# Reshaping a nanobody interface

The target is the bifunctional sulfur carrier protein/thiazole synthase protein from the Terrabacteria group, possibly a single domain of it.

Target sequence: MKVTIAGNVKDIKEGTTLAQLVVDEKVENPEYVTVTVNDDFVENHDLANVTLKENDVVEFLYFMGGGSF

Starting nanobody, numbered sequentially along the chain: QVQLVESGGGLVQAGGSLRLSCAASGFTFSSYHMAWFRRAPGKEREFVAAITRRGSSAYYTDSVKGRFTISRDHAKNTVSLQMNSLRPEDTAVYYCARDKGTPFLSSEEEYDYWGQGTRVTVSA

This is the structural model for those sequences.
């Protein structure tokens, strides 16, 4: 299936979770990364609970210091 | 040339509200994360809030969460900060900023263009 990852369209295996995507894309500091899917935040503790769909748009972001969504 | 112009600052009593506005021009507004920072008297500039490119999600520093709301309007190319339940410690110059395309959104080094700021004074 096709998804956009950090601005690049990629073909990924159906059923891929965000947790798997973070590993597959070799994202730095995976314990601290925040992911957006279609402009919506997914917190690090929820990454395994979100399965990607065809045409999803994904970004990897970091927020340092005290704060919340 | 990129321009960010803040407005809406002023003097308000504790417990009151203000709405700040930031007019953006000279760039493709929807392509950037946007943020508000503030500088209190005698302190370093600190992160307040950031908003995603399309405005679907926002991130807040702990001290303002639940009181402040960042938003953006792509028809008007504006970023806003609704500040409710204001406290004297919210007294600061507030700055609008555009990200420089890096993934680190709460550090001021990751923003390349800044407005001149709008002053907010919260009296006891």
């Amino acid at each position: 299936m096709k998804v956009t990852i950090a601005g690049n369209v990629k073909d990924i295996k159906e059923g891929t979770t965000l947790a798997q995507l973070v590993v597959d894309e070799k994202v730095e500091n995976p314990e601290y990364v925040t992911v957006t899917v279609n402009d919506d935040f997914v917190e690090n503790h929820d990454l395994a609970n979100v399965t990607l769909k065809e045409n999803d748009v994904v970004e990897f972001l970091y927020f340092m210091g005290g704060g919340s969504f | 040339q990129v321009q960010l112009v803040e407005s809406g600052g002023g003097l308000v009593q504790a417990g009151g509200s203000l709405r700040l506005s930031c007019a953006a021009s000279g760039f493709t507004f929807s392509s950037y994360h946007m943020a508000w920072f503030r500088r209190a008297p005698g302190k370093e500039r600190e992160f307040v809030a950031a908003i995603t490119r399309r405005g679907s999600s926002a991130y807040y520093t702990d001290s303002v969460k639940g009181r402040f709301t960042i938003s953006r309007d792509h028809a008007k190319n504006t970023v806003s900060l609704q500040m409710n339940s204001l406290r004297p410690e919210d007294t600061a110059v507030y700055y609008c900023a555009r990200d420089k395309g890096t993934p680190f959104l709460s550090s001021e080094e990751e923003y390349d263009y800044w407005g001149q700021g709008t002053r907010v004074t919260v009296s006891a």

Every structure and effect on binding described here comes from computation, not experiment.

## Mutant 1

Q: The binder's Ser56 (CDR2) hydrogen-bonds to target Asp39, and its Phe104 (CDR3) rests against target Tyr62. Does changing serine 56 to aspartate and phenylalanine 104 to glycine help or hurt?

A: It hurts predicted binding, and no reliable pose emerges. Aspartate may repel Asp39, while glycine removes an aromatic contact surface.

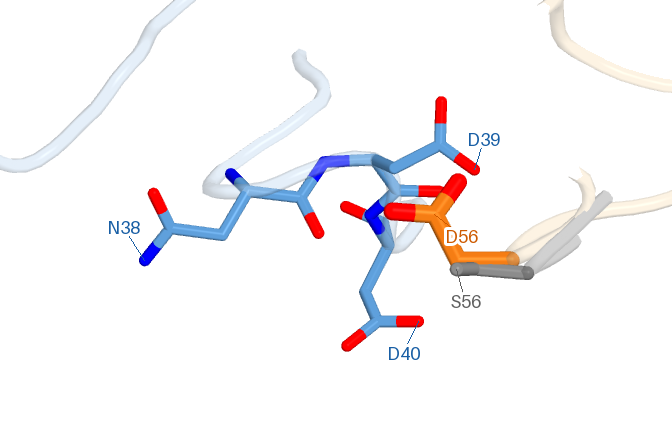
Serine 56 to aspartate near target Asp39, with the old side chain gray, the new one orange and target residues blue. Each close-up shows one of several predicted models, with close polar atoms joined by dashes; a bond that most other predictions lack is treated as absent in the text.

## Mutant 2

Q: Binder Thr52 and Ser56 hydrogen-bond to target Asp39, and Thr52 also touches target Phe41. Threonine 52 to asparagine with serine 56 to arginine: good idea or bad?

A: Bad idea; predicted binding drops. The complex is uncertain, but longer side chains may fit poorly around Asp39, even with a complementary charge.

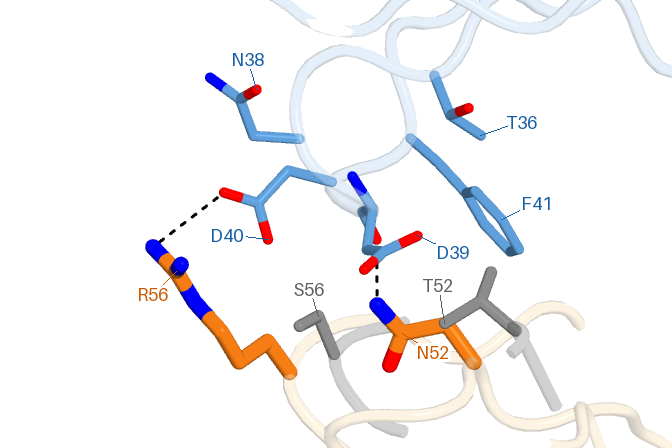
Threonine 52 to asparagine and serine 56 to arginine, near target Asp39 and Phe41.

## Mutant 3

Q: Binder Ser31 (CDR1) has no lasting contact, while Leu105 lies against target Leu61 and Phe63 and pairs backbones with Tyr62. How does predicted affinity respond to changing serine 31 to threonine and leucine 105 to serine?

A: It falls. No dependable structure shows why, though serine is probably too small to cover that hydrophobic patch.

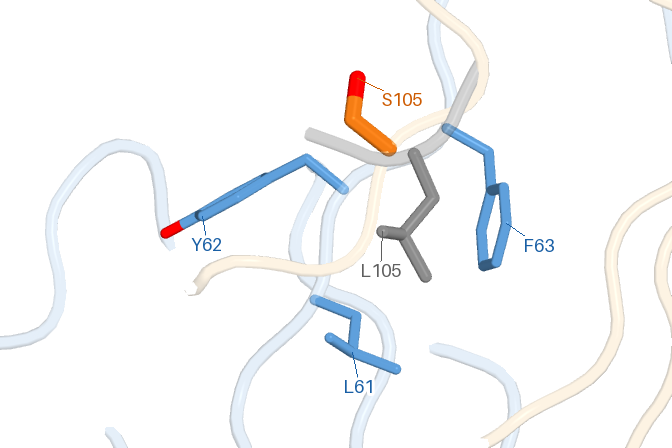
Leucine 105 to serine, near target Leu61, Tyr62 and Phe63.

## Mutant 4

Q: Binder Ser56 bonds to target Asp39, and Pro103 meets target Tyr62 through packing and a backbone hydrogen bond. What happens if we change serine 56 to aspartate and proline 103 to valine?

A: Modelled binding gets weaker, and the pose is unresolved. Charge repulsion is again plausible, but aspartate's effect cannot be separated from valine's.

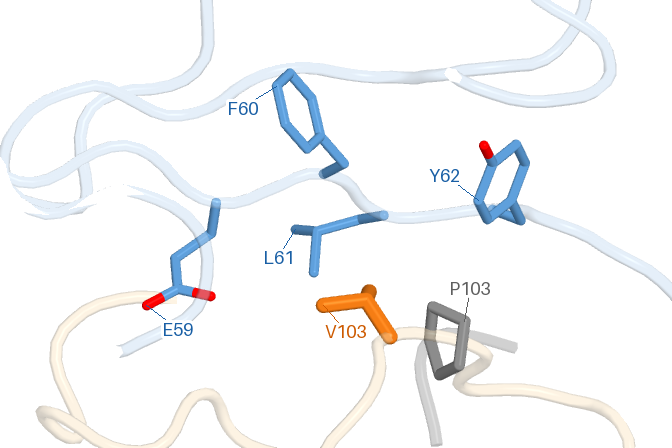
Proline 103 to valine, near target Leu61 and Tyr62.

## Mutant 5

Q: Binder Arg53 forms a salt bridge with target Glu59 and a backbone bond to Asp39. Binder Tyr59 covers target Phe41, Phe63 and Gly67 through Phe69. How does binding shift, if at all, with arginine 53 to phenylalanine and tyrosine 59 to tryptophan?

A: The prediction hardly shifts, so the start remains the parent sequence. Phe53 only grazes arginine's partners. Trp59 keeps tyrosine's packing and hydrogen-bonds to target Gly66 instead of Gly67. A loss and a gain may cancel.

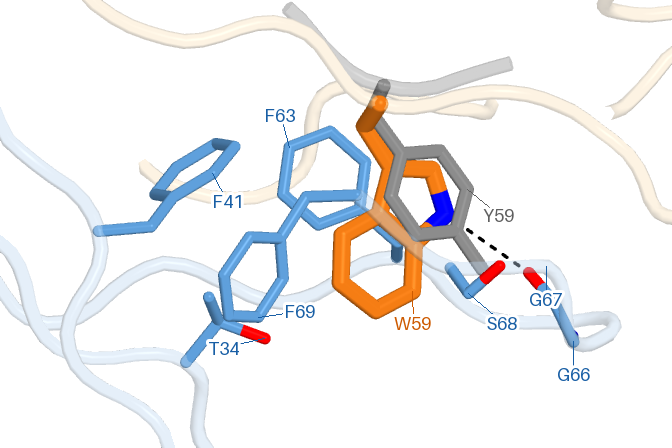
Tyrosine 59 to tryptophan, near target Phe41, Phe63 and Gly66.

## Mutant 6

Q: Binder Ala50 scarcely reaches target Phe63, while Leu105 contacts target Leu61 through Phe63. Change alanine 50 to methionine and leucine 105 to histidine: which binds more tightly, mutant or parent sequence?

A: The mutant is predicted to, and it becomes the parent sequence. Met50 contacts target Phe41 and Phe63, binder Phe47 also reaches Phe63, and binder His33 bonds to target Glu59. His105 merely brushes target Tyr62, so methionine filling hydrophobic space is the likelier cause.

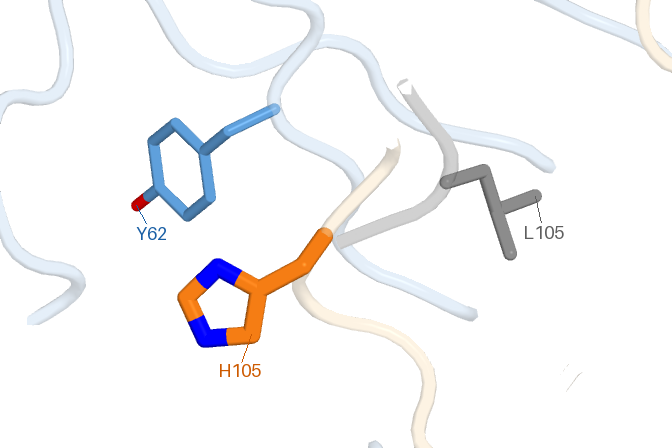
Leucine 105 to histidine, near target Tyr62.

## Mutant 7

Q: Binder Phe104 now contacts target Phe60 and Tyr62, while Ser106 bonds to the target backbone at Tyr62 and Met64 and touches Phe63. Does changing phenylalanine 104 to isoleucine and serine 106 to threonine help or hurt?

A: It hurts in the model. Ile104 touches target Met64 instead, Thr106 loses the Tyr62 bonds, and binder Phe47 leaves target Phe63. Two beta-branched residues may seat the loop less well.

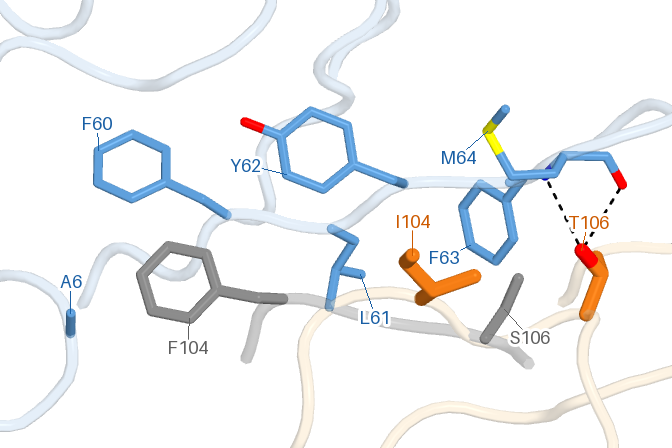
Phenylalanine 104 to isoleucine and serine 106 to threonine, near target Phe60 through Met64.

## Mutant 8

Q: Binder His33 bonds to target Glu59, and Ser106 to target Tyr62 and Met64. Histidine 33 to arginine with serine 106 to threonine: good idea or bad?

A: Bad idea; predicted binding drops sharply, leaving no trustworthy pose. Arginine may be too long here, and threonine's extra methyl may crowd the target backbone.

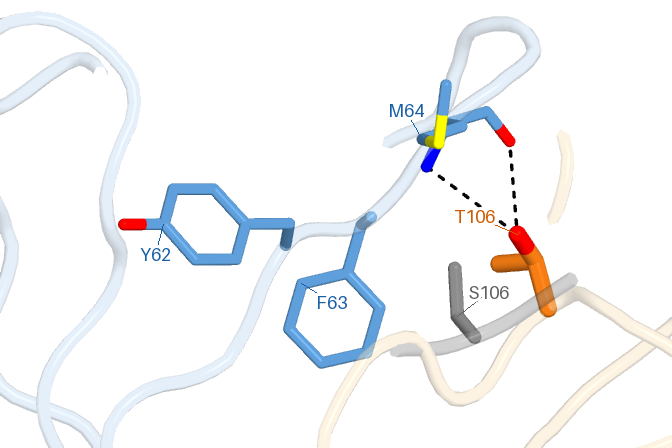
Serine 106 to threonine, near target Tyr62, Phe63 and Met64.

## Mutant 9

Q: Binder Ser56 holds target Asp39 by backbone and side chain, while His105 skims target Tyr62. How does predicted affinity change with serine 56 to glycine and histidine 105 to serine?

A: It falls. Gly56 keeps only the backbone bond, and Ser105 remains marginal. Losing the hydroxyl at position 56 is a plausible cause.

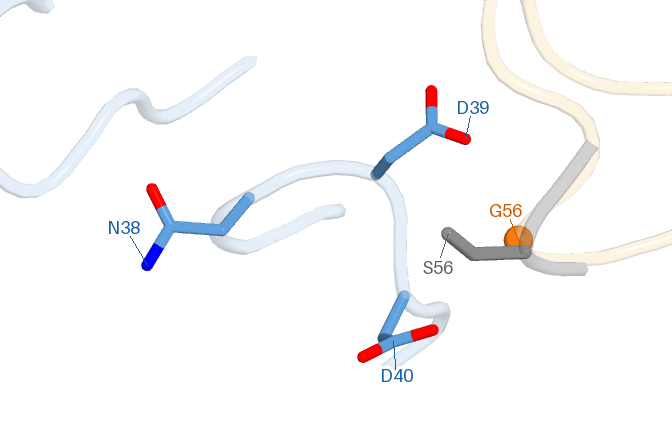
Serine 56 to glycine, near target Asn38, Asp39 and Asp40.

## Mutant 10

Q: Binder Ala58 lightly touches target Phe41 and Phe69, and Phe104 leans on target Phe60 and Tyr62. What happens if we go with alanine 58 to proline and phenylalanine 104 to glycine?

A: Computed binding gets much weaker, with no settled pose. Proline may distort the binder's backbone, while glycine gives up the ring and may loosen CDR3.

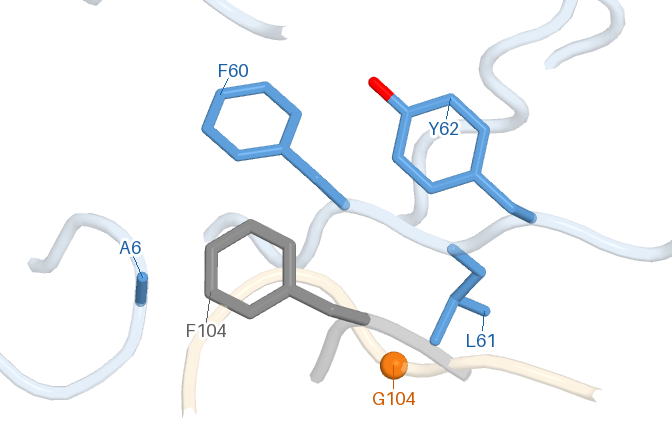
Phenylalanine 104 to glycine, near target Phe60 and Tyr62.

## Mutant 11

Q: Binder Met50 contacts target Phe41 and Phe63, and Gly55 bonds through its backbone to target Asp39. How does binding shift, if at all, with methionine 50 to alanine and glycine 55 to serine?

A: The prediction shifts far downward, and the contacts become uncertain. Alanine presumably reopens the space methionine fills, and serine may strain a turn suited to glycine.

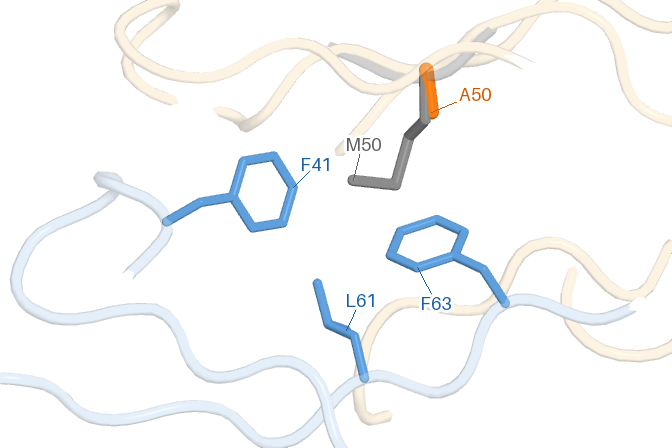
Methionine 50 to alanine, near target Phe41, Leu61 and Phe63.

## Mutant 12

Q: Binder Arg53 engages target Glu59 and Asp39, while Pro103 now just grazes target Ala6, Phe60 and Leu61. Change arginine 53 to histidine and proline 103 to histidine: which binds more tightly, mutant or parent sequence?

A: The parent sequence, by a wide predicted margin. The mutant cannot be placed reliably. Mutant 5 tolerates losing the salt bridge, so that loss alone may not explain this result.

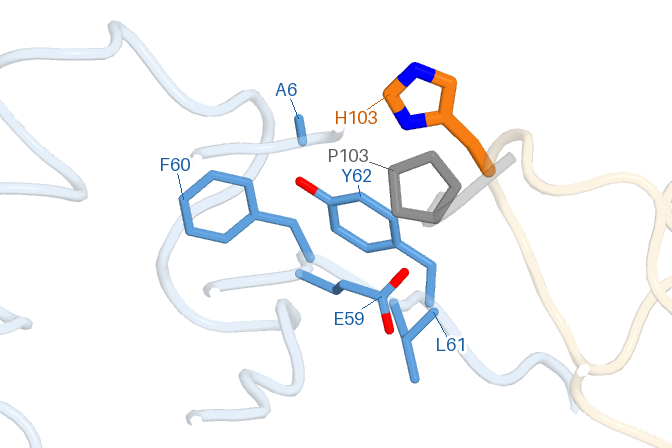
Proline 103 to histidine, near target Ala6, Phe60 and Leu61.

## Mutant 13

Q: Binder Tyr59 covers target Phe41, Phe63 and Gly67 through Phe69, while Thr102 has no stable contact. Does changing tyrosine 59 to tryptophan and threonine 102 to glycine help or hurt?

A: It helps predicted binding, and both replacements enter the parent sequence. Trp59 keeps that packing, adds target Thr34 and moves its hydrogen bond to the target's Gly66 backbone. The larger ring probably fills the site better, though Gly102, still without steady contact, could help indirectly.

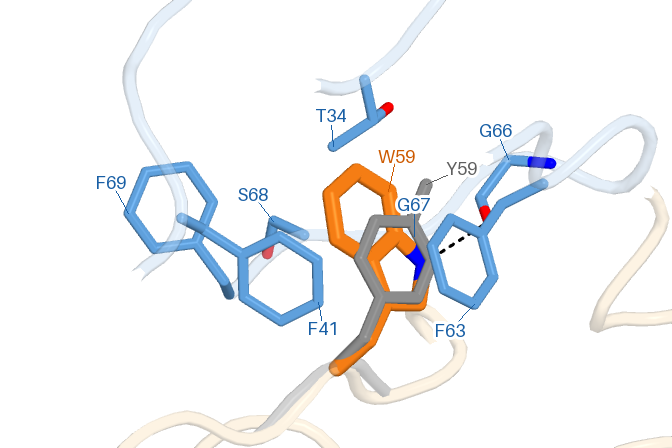
Tyrosine 59 to tryptophan, near target Thr34, Phe41, Phe63 and Gly66.

## Mutant 14

Q: Binder Ser57 sits against target Phe41 and bonds to its backbone, while Ala58 skims target Phe41, Ser68 and Phe69. Serine 57 to arginine with alanine 58 to phenylalanine: good idea or bad?

A: Bad idea; expected binding drops steeply, and no convincing complex forms. This closely fitted stretch probably lacks room for so much bulk.

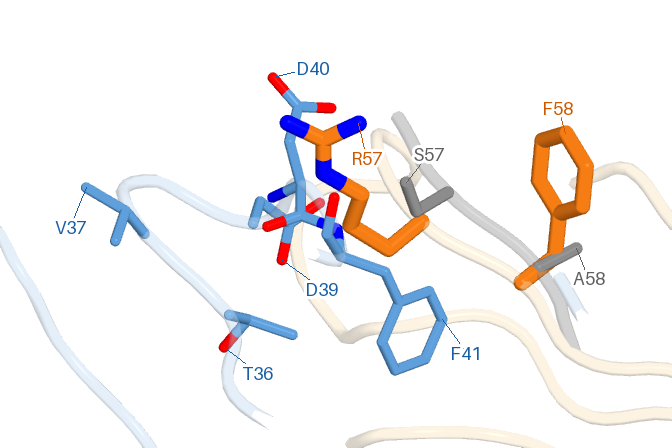
Serine 57 to arginine and alanine 58 to phenylalanine, near target Asp39 through Phe41.

## Mutant 15

Q: In the current parent sequence, Pro103 and His105 both pair backbones with target Tyr62. Pro103 also rests on it, and His105 on target Leu61 and Phe63. How does predicted affinity change with proline 103 to threonine and histidine 105 to leucine?

A: It rises, and both replacements are kept. The backbone bonds persist, and leucine likely suits the hydrophobic patch better. Binder Arg53 and Arg54 gain salt bridges to target Asp39 and Asp40, respectively, although some hydrogen bonds to Asp39 disappear. Neither replacement can take sole credit.

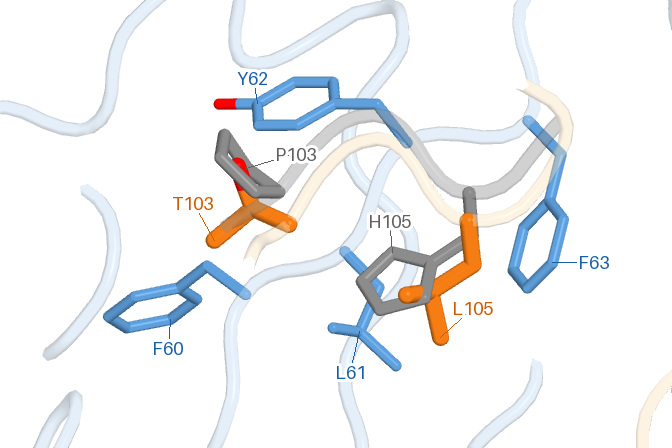
Proline 103 to threonine and histidine 105 to leucine, near target Leu61 through Phe63.

## Mutant 16

Q: Binder Gly102 brushes target Leu61, while Ser106 touches target Phe63 and bonds to the Met64 backbone. What happens if we go with glycine 102 to arginine and serine 106 to glycine?

A: Modelled binding gets much weaker. Arg102 adds no firm contact, Gly106 only grazes the target, and the salt bridges to target Asp39 and Asp40 vanish. Removing serine's hydroxyl may unfasten CDR3.

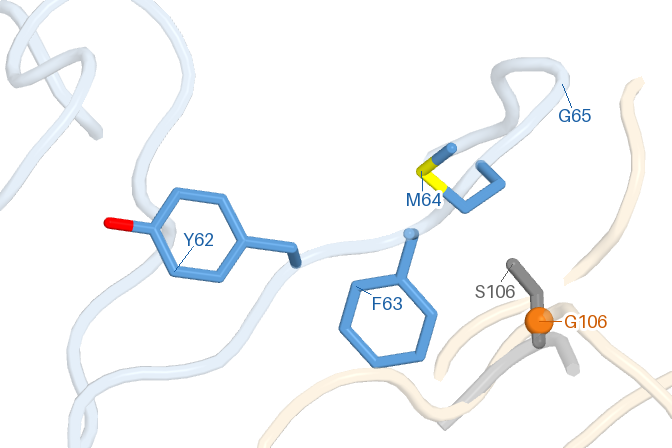
Serine 106 to glycine, near target Phe63 and Met64.

## Mutant 17

Q: Binder Trp59 spans target Thr34, Phe41, Phe63 and Gly66 through Phe69, while Thr103 pairs backbones with target Tyr62. How does binding shift, if at all, with tryptophan 59 to tyrosine and threonine 103 to leucine?

A: Predicted binding shifts far downward. Leu103 keeps the backbone bond, but Tyr59 loses target Thr34 and bonds to Gly67 instead of Gly66. Binder Phe104 also leaves target Met64. This suggests a preference for tryptophan, though leucine may contribute.

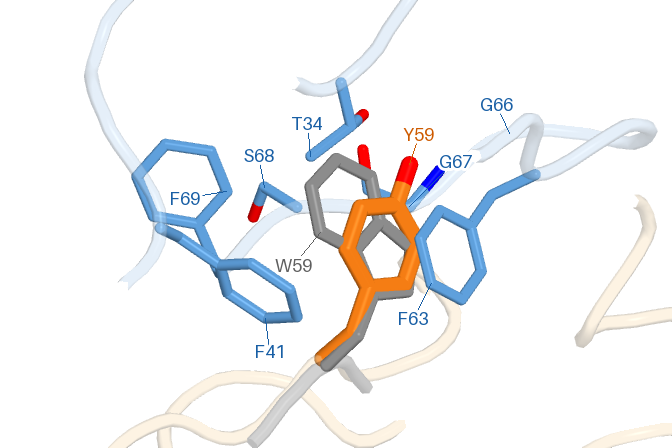
Tryptophan 59 to tyrosine, near target Thr34, Gly66 and Gly67.

## What this target wants

Mutant 15 is the best design, with far better predicted binding than the start. It carries Met50, Trp59, Gly102 and Thr103, with the original Leu105 restored.

Final sequence: QVQLVESGGGLVQAGGSLRLSCAASGFTFSSYHMAWFRRAPGKEREFVAMITRRGSSAWYTDSVKGRFTISRDHAKNTVSLQMNSLRPEDTAVYYCARDKGGTFLSSEEEYDYWGQGTRVTVSA

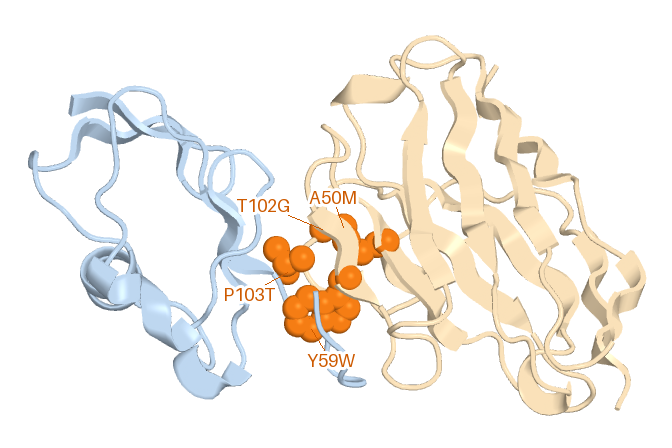
The final complex, with the target pale blue, the binder pale orange and side chains that differ from the start as orange spheres.

The predictions favor hydrophobic cover for target Phe41, Leu61 and Phe63, shared among binder Phe47, Met50, Trp59 and Leu105. Around the target's acidic Asp39 and Asp40 loop, they favor small polar binder residues at 52, 56 and 57, with arginines at 53 and 54. Binder His33 and Arg53 complement target Glu59.

In CDR3, they favor backbone pairing from 103 and 105 to target Tyr62, an aromatic ring at 104, and serine at 106 to bond with target Met64.

Because the replacements come in pairs, individual preferences remain inferences. The predictions argue against aspartate at 56, added bulk across 56 to 58, small residues at 50, 104 or 105, and threonine or glycine at 106.